Researcher: The target is a DUF3140 domain-containing protein from Thioclava: MTQDEQRDILDDWHDLMNMKPAELEAWLDTEESRSACAMLGQNGQLTALKVLELARLKPTDLTAAEWSKMREITFDIERTLAAGRPADLSQQAAWRYALMNCGHDPLRY

The starting nanobody, numbered sequentially along its chain, is: DVQLQESGGGLVQAGGSLRLSCAASGSILSAKNTGWWRQAPGKEREFVARIRSSGRKKLADSVKGRFTISIDSAENTLALQMNRLKPEDTAVYYCFARENSFYWGQGTQVTVSS

Predicted structure:
């Protein structure tokens, strides 16, 4: 993985991870977080726990596997956002909660 | 609120070129990044290219070496130069800009005939 690729991953991470670690920890304690379906073929809360682990590491300490995981998570967030907010109100909550389990609240400005 | 309008789509033979443009109502330079996604019939939208305010670019592997993304800050437009087009590039191409939220254009059709 090149330095340009690593820089791009960090930019995406900082742009997309808009929930502070304490906020994400508090979110994980809610029933909404526990009940959110795994988007993208992953258990939702497991992704959030990985986000918390990665957020504690300095970029200089990241392994190749950790860089790849950060890229995977940020791409999954972007793809989910690019699909658009569901028109169905019952599906909008599931969409938001799945993203929050990746560390991204799509309603935050 | 940013409004985006794509132009430059059309029908082209395989191997040909097209240049897409995206005009913005607000300053495109204030966005964290801007770029293009595309959607072929029956498929989910897929990433094509983006450029950040820093000037750093990213292109999907399927278009690297064939597509070039650029910003004209004087004209406040985003451009996608598409060369060596293939039938699999056929899609509606959507311009986007991201600040805190994503803003999308309405799309422009690109059709590549064999």
């Amino acid at each position: 993985m090149t330095q340009d690729e690593q820089r791009d991953i960090l930019d995406d991470w900082h742009d997309l991870m808009n929930m502070k670690p304490a906020e994400l920890e508090a979110w994980l304690d809610t029933e909404e977080s526990r009940s959110a379906c795994a988007m993208l073929g992953q258990n939702g809360q497991l992704t959030a726990l990985k986000v918390l682990e990665l957020a504690r590491l300095k970029p200089t300490d990241l392994t190749a596997a950790e860089w790849s995981k950060m890229r995977e998570i940020t791409f999954d967030i972007e793809r989910t956002l690019a699909a658009g907010r569901p028109a169905d109100l019952s599906q909008q909550a599931a969409w938001r909660y799945a993203l929050m389990n990746c560390g991204h609240d799509p309603l935050r400005y | 609120d940013v409004q985006l309008q794509e132009s430059g789509g059309g029908l082209v033979q395989a191997g040909g070129s097209l240049r897409l443009s995206c005009a913005a109502s607000g300053s495109i330079l204030s966005a964290k990044n801007t770029g293009w996604w595309r959607q072929a019939p029956g498929k989910e939208r897929e990433f094509v290219a983006r450029i950040r305010s820093s000037g750093r670019k990213k292109l999907a592997d399927s278009v690297k070496g064939r597509f070039t993304i650029s910003i004209d800050s004087a004209e406040n437009t985003l451009a996608l130069q598409m060369n060596r087009l293939k039938p699999e590039d056929t899609a509606v191409y959507y311009c986007f800009a991201r600040e805190n939220s994503f803003y999308w254009g309405q799309g422009t059709q690109v059709t590549v005939s064999s």

Modeller: All structures and binding outcomes here are computed, not measured.

Researcher: What happens with K32R, R52G and F102W? Binder K32 in CDR1 grazes target D15, R52 in CDR2 forms salt bridges with target D11, D12 and D15, and F102 in CDR3 rests against target L81.

Modeller: This variant comes out far behind in the prediction, with no reliable pose. Glycine cannot pair with those aspartates, a plausible cause, though three substitutions come together.

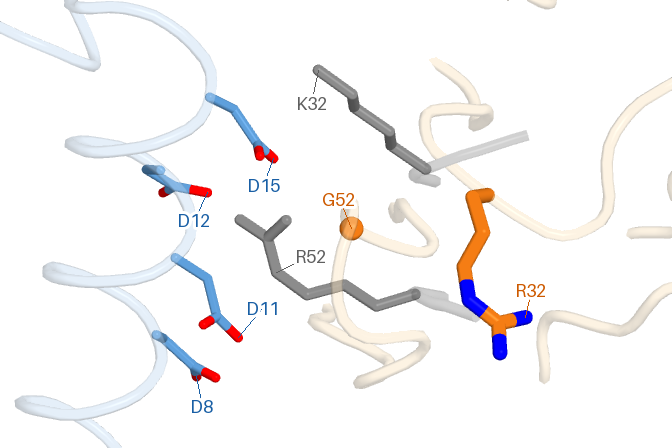
R52G and K32R beside target D8, D11, D12 and D15, with old side chains gray, new ones orange and target residues blue. In every panel, a dashed line is a polar contact in that particular model; only those that persist from model to model count as bonds in the text.

Researcher: Returning to the start, what about N33W and R98Y? N33 in CDR1 brushes target D15, and R98 in CDR3 lies against it, hydrogen-bonding to its backbone.

Modeller: The pair is predicted to improve binding and becomes the current lead. W33 hydrogen-bonds to target D15 and contacts L16 and E78, while Y98 meets L16 and L81. Covering those leucines with aromatic rings probably helps.

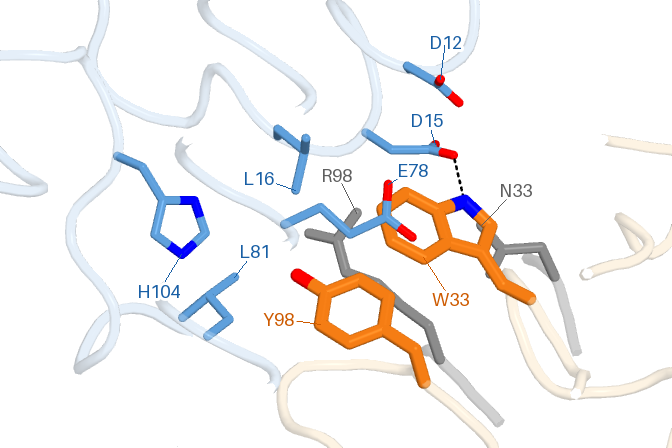
R98Y and N33W with target D12, D15, L16, E78, L81 and H104.

Researcher: And E99N with F102Y, both in CDR3? E99 has no stable partner, and F102 now contacts target L81 and A82.

Modeller: They come out behind in the prediction. N99 stays unengaged and Y102 keeps both contacts, but binder W33 loses its hydrogen bond to target D15, which may explain the decline.

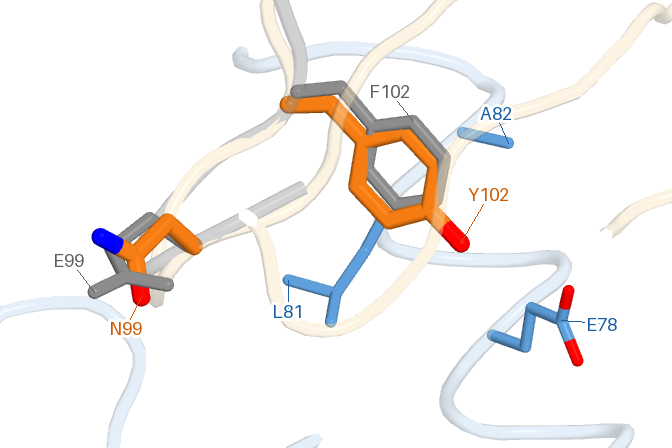
F102Y and E99N near target E78, L81 and A82.

Researcher: Suppose F102Y comes with L29S in CDR1 and S101P in CDR3, where neither old residue steadily touches the target.

Modeller: That is predicted to impair binding. S29 and P101 make no lasting contact, and Y102 loses target A82. Binder K32 gains a salt bridge to target D15, apparently too little to offset W33 losing its hydrogen bond and its contact with target E78.

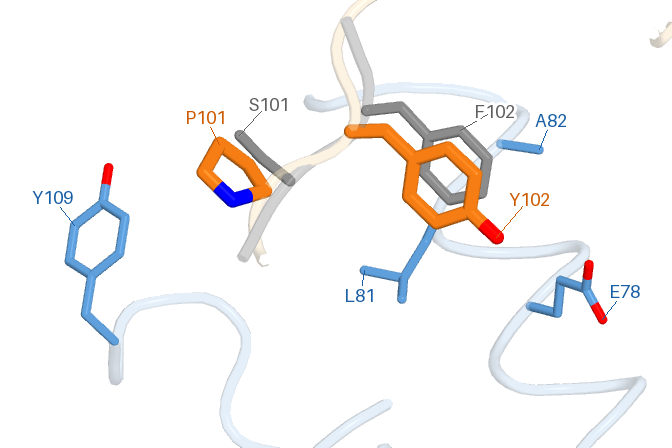
F102Y and S101P near target E78, L81, A82 and Y109.

Researcher: What about S101P with S53P in CDR2? Neither serine has a regular target partner.

Modeller: The prolines are predicted to be damaging. P101 reaches target Y109, and binder K32 and Y98 gain contacts with target D15, but W33 loses its hydrogen bond and F102 leaves target A82. Proline restricts the backbone, so the loops may settle differently.

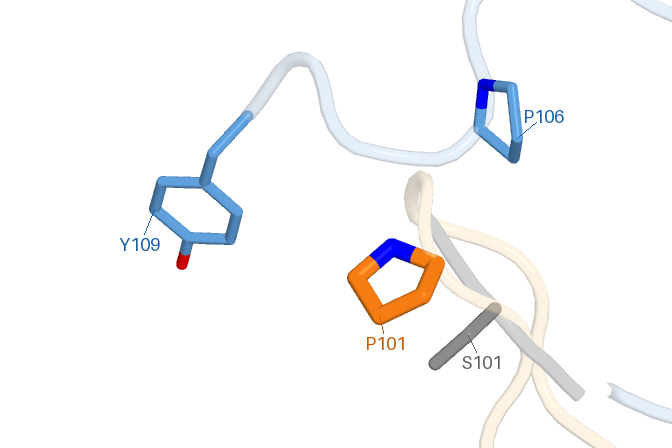
S101P beside target P106 and Y109.

Researcher: How does F102Y fare with T34V? T34 in CDR1 has no persistent target contact.

Modeller: The prediction puts it behind. V34 stays unengaged, Y102 retains only target L81, and W33's hydrogen bond disappears again. A hydroxyl may suit this nonpolar patch poorly, although F102Y never appears alone.

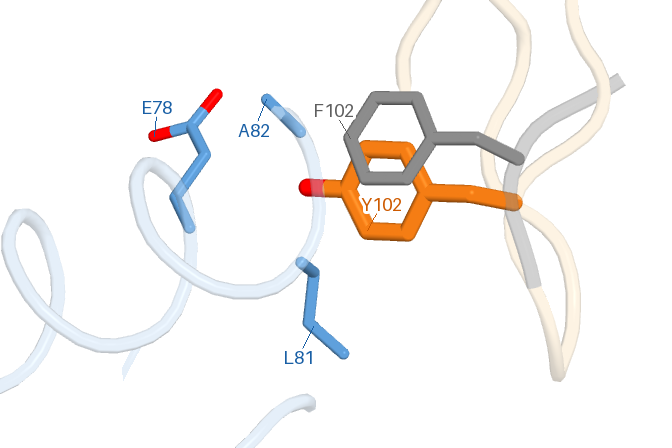
F102Y near target E78, L81 and A82.

Researcher: Take K32Q and N100V. In the current lead, K32 lies against target D15, and N100 in CDR3 against target Y109.

Modeller: Predicted binding is greatly impaired. Q32 hydrogen-bonds to D15 and V100 still meets Y109, so contacts hardly explain the drop. Removing a positive charge near an acidic surface might contribute.

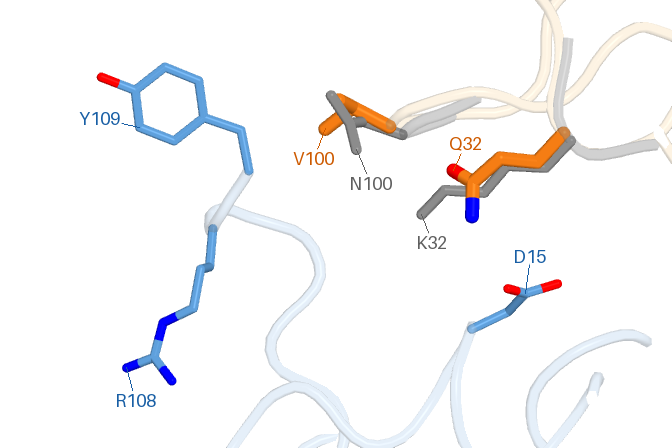
N100V and K32Q with target D15, R108 and Y109.

Researcher: What of W33L with N100H? W33 engages target D15, L16 and E78, and N100 touches target Y109.

Modeller: This variant comes out behind in the prediction. L33 only skims target E78, and H100 only skims target R108 and Y109. Leucine is smaller than tryptophan and its side chain donates no hydrogen bond, which probably matters here.

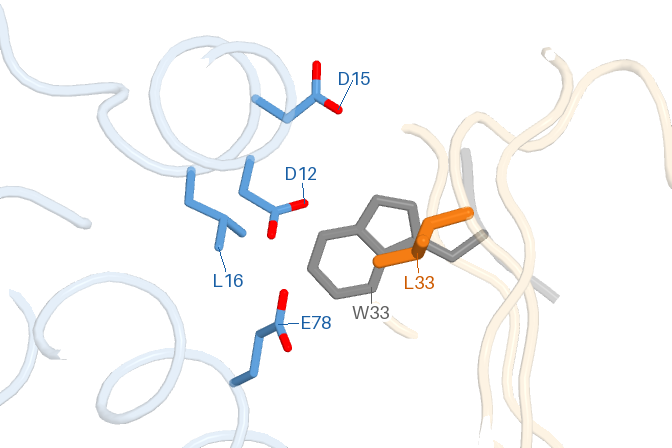
W33L facing target D12, D15, L16 and E78.

Researcher: Consider K32R, R50D and N100F. R50 in CDR2 forms salt bridges with target D12 and E78, while K32 and N100 touch target D15 and Y109.

Modeller: They are predicted to be severely damaging, and no dependable pose emerges. Aspartate at 50 would face two negative charges, making repulsion a likely contributor.

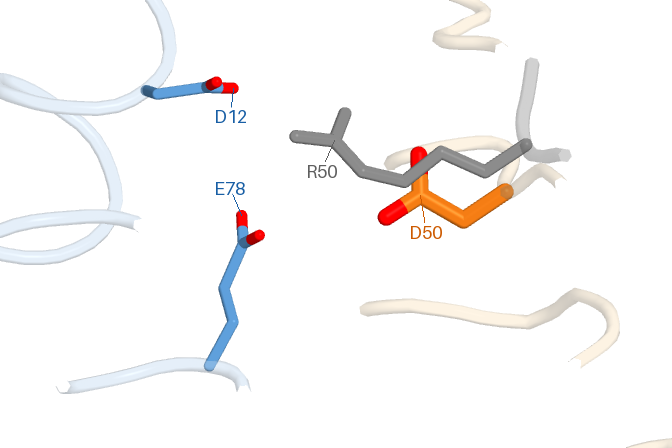
R50D by target D12 and E78.

Researcher: And W33N with N100R, restoring the original residue facing target D15, L16 and E78 and changing the one against target Y109?

Modeller: It falls far behind in the prediction. R100 keeps Y109, but N33 barely reaches D15 and binder F102 loses target A82. Asparagine seems too short to span the site.

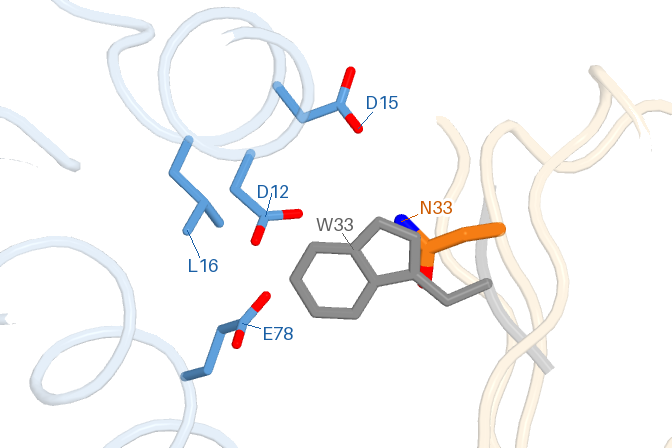
W33N facing target D12, D15, L16 and E78.

Researcher: What about W33Y and F102Y, changing that same tryptophan and the ring against target L81 and A82?

Modeller: The tyrosines are predicted to impair binding. Y33 touches target D15, L16 and E78 only faintly, and Y102 loses A82. Binder K32, R50 and R52 gain salt bridges, yet these apparently do not compensate. An aromatic ring alone seems insufficient at 33.

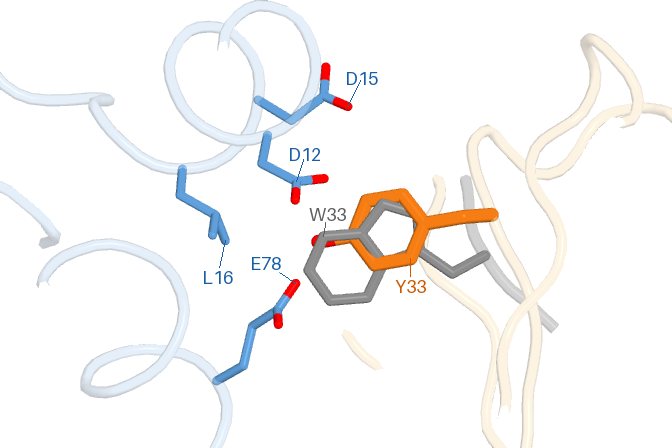
W33Y with target D12, D15, L16 and E78.

Researcher: Now K32Y, W33K and R50V. Between them, the old residues contact target D12, D15, L16 and E78.

Modeller: The combination comes out behind in the prediction. K33 forms salt bridges with target D12, D15 and E78, but Y32 and V50 have no stable partners. One new positive charge may not repay the two removed.

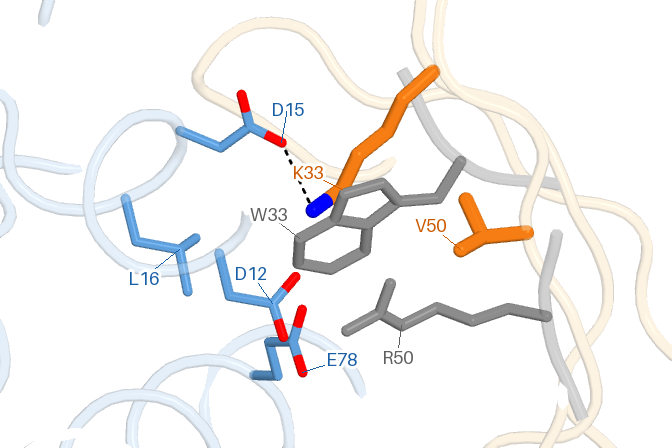
W33K and R50V near target D12, D15, L16 and E78.

Researcher: How about R50N and R56P? R50 pairs with target D12 and E78, while R56 in CDR2 pairs with target D8 and D11, close to the like-charged R7.

Modeller: A large loss of binding is predicted, without a trustworthy pose. Both substitutions remove charges facing acidic residues, which presumably outweighs any relief from R7.

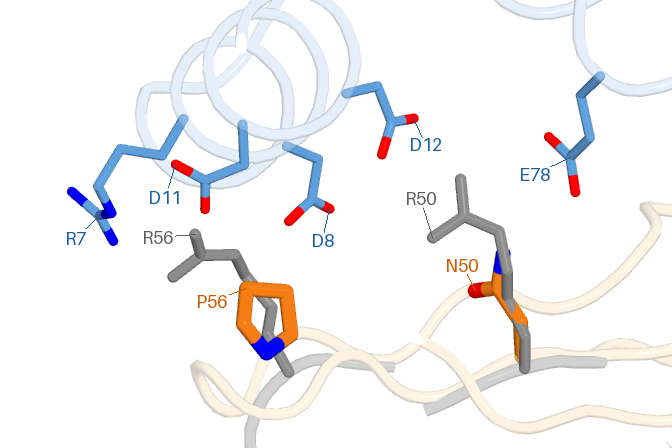
R56P and R50N, laid onto the earlier design's pose, with target R7, D8, D11, D12 and E78.

Researcher: And R50K with N100L, at the positions facing target D12 and E78, and target Y109?

Modeller: These are predicted to be advantageous, giving a new current lead. K50 keeps both salt bridges, and L100 lies against Y109. In the binder framework, W37 gains target F75 and R45 hydrogen-bonds to the backbone of target A82, although R52 loses its bridge to D15. The binder may seat better, but neither substitution can be credited alone.

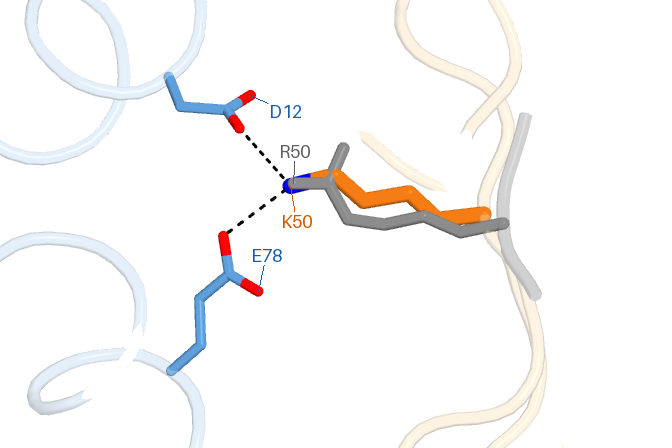
R50K with target D12 and E78.

Researcher: From there, what do K50R and S101P do? K50 bridges target D12 and E78, and S101 grazes target P106.

Modeller: They come out far behind in the prediction. R50 makes the same bridges, and P101 has no steady partner. Binder W37 loses target F75, and R52 trades target D8 for D11 and D15. These shifts do not clearly explain so large a drop.

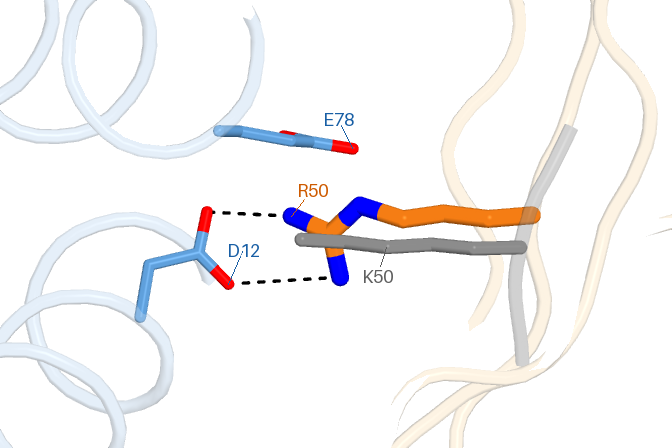
K50R with target D12 and E78.

Researcher: What if S101P comes with L100N instead, replacing the leucine against target Y109?

Modeller: That is predicted to be damaging. N100 hydrogen-bonds to the backbone of target R108, P101 takes over Y109, and binder S54 bonds to target D11. Contacts leave the loss unexplained, though every variant with P101 trails, perhaps through loop strain.

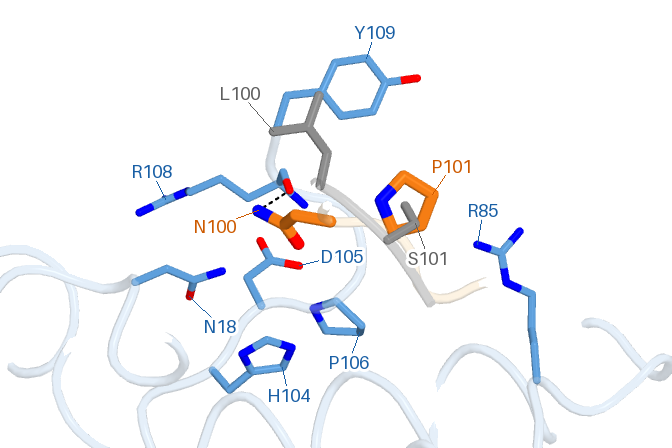
L100N and S101P near target N18, R85, H104, D105, P106, R108 and Y109.

Researcher: Consider W33R, L100K and F102W. W33 contacts target D12, D15, L16 and E78, L100 contacts target Y109, and F102 target L81.

Modeller: The variant comes out ahead in the prediction and becomes the current lead. R33 forms salt bridges with target D12, D15 and E78 while still lying against L16. K100 retains Y109, and W102 covers target L16, L81 and H104, hydrogen-bonding to the histidine. Charge pairing and broader packing may both help. F102W also appears in the variant that removes R52, so its company seems to matter.

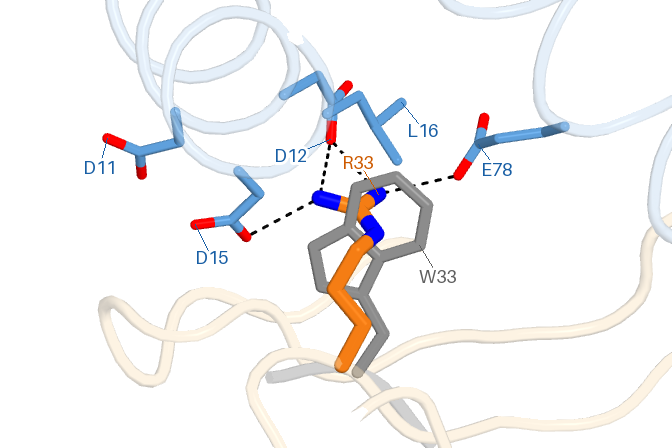
W33R with target D11, D12, D15, L16 and E78.

Researcher: What about K32R, R56I and Y98L? K32 skims target D15, and Y98 now rests on target H104. R56 bridges target D8 and D11, lies against R7 and hydrogen-bonds to D4's backbone.

Modeller: They are predicted to impair binding greatly. R32 gains a salt bridge to target D15 and L98 contacts it too, but I56 hardly reaches target D8, and binder S53 loses its hydrogen bonds to D15. Losing R56's network is a likely cause.

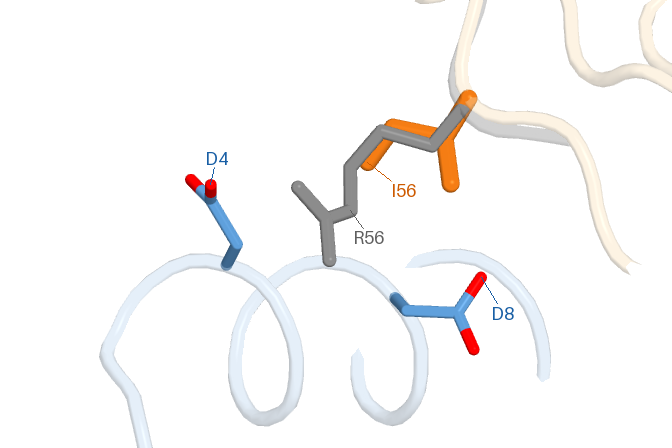
R56I near target D4 and D8, with the old binder laid onto the new pose.

Researcher: Which design is best overall?

Modeller: The one carrying N33R, R50K, R98Y, N100K and F102W, which comes out far ahead of the start, with a confidently predicted interface: DVQLQESGGGLVQAGGSLRLSCAASGSILSAKRTGWWRQAPGKEREFVAKIRSSGRKKLADSVKGRFTISIDSAENTLALQMNRLKPEDTAVYYCFAYEKSWYWGQGTQVTVSS

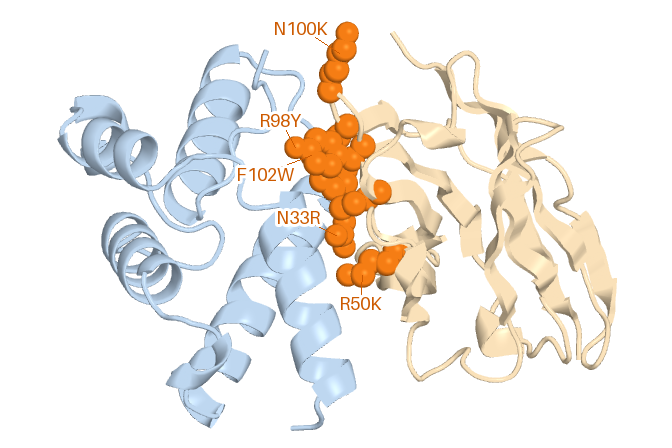
The final complex, with target pale blue, binder pale orange and side chains differing from the start as orange spheres.

Researcher: What does this target want from a binder?

Modeller: The predictions favor long, positively charged side chains at binder 33, 50, 52 and 56, facing the target's helical D8, D11, D12, D15 and E78. Beside these, they favor aromatics: Y98 and W102 around target H104, L16 and L81, and framework W37 and W104 around target F75, E78, R79, L81 and A82. Binder S53 and S54 add hydrogen bonds, while lysine or leucine at 100 lies against target Y109.

They disfavor removing or reversing the CDR2 charges, leucine, asparagine or tyrosine at 33, proline at 101 and tyrosine at 102. Because the substitutions come in groups, each individual preference remains an inference.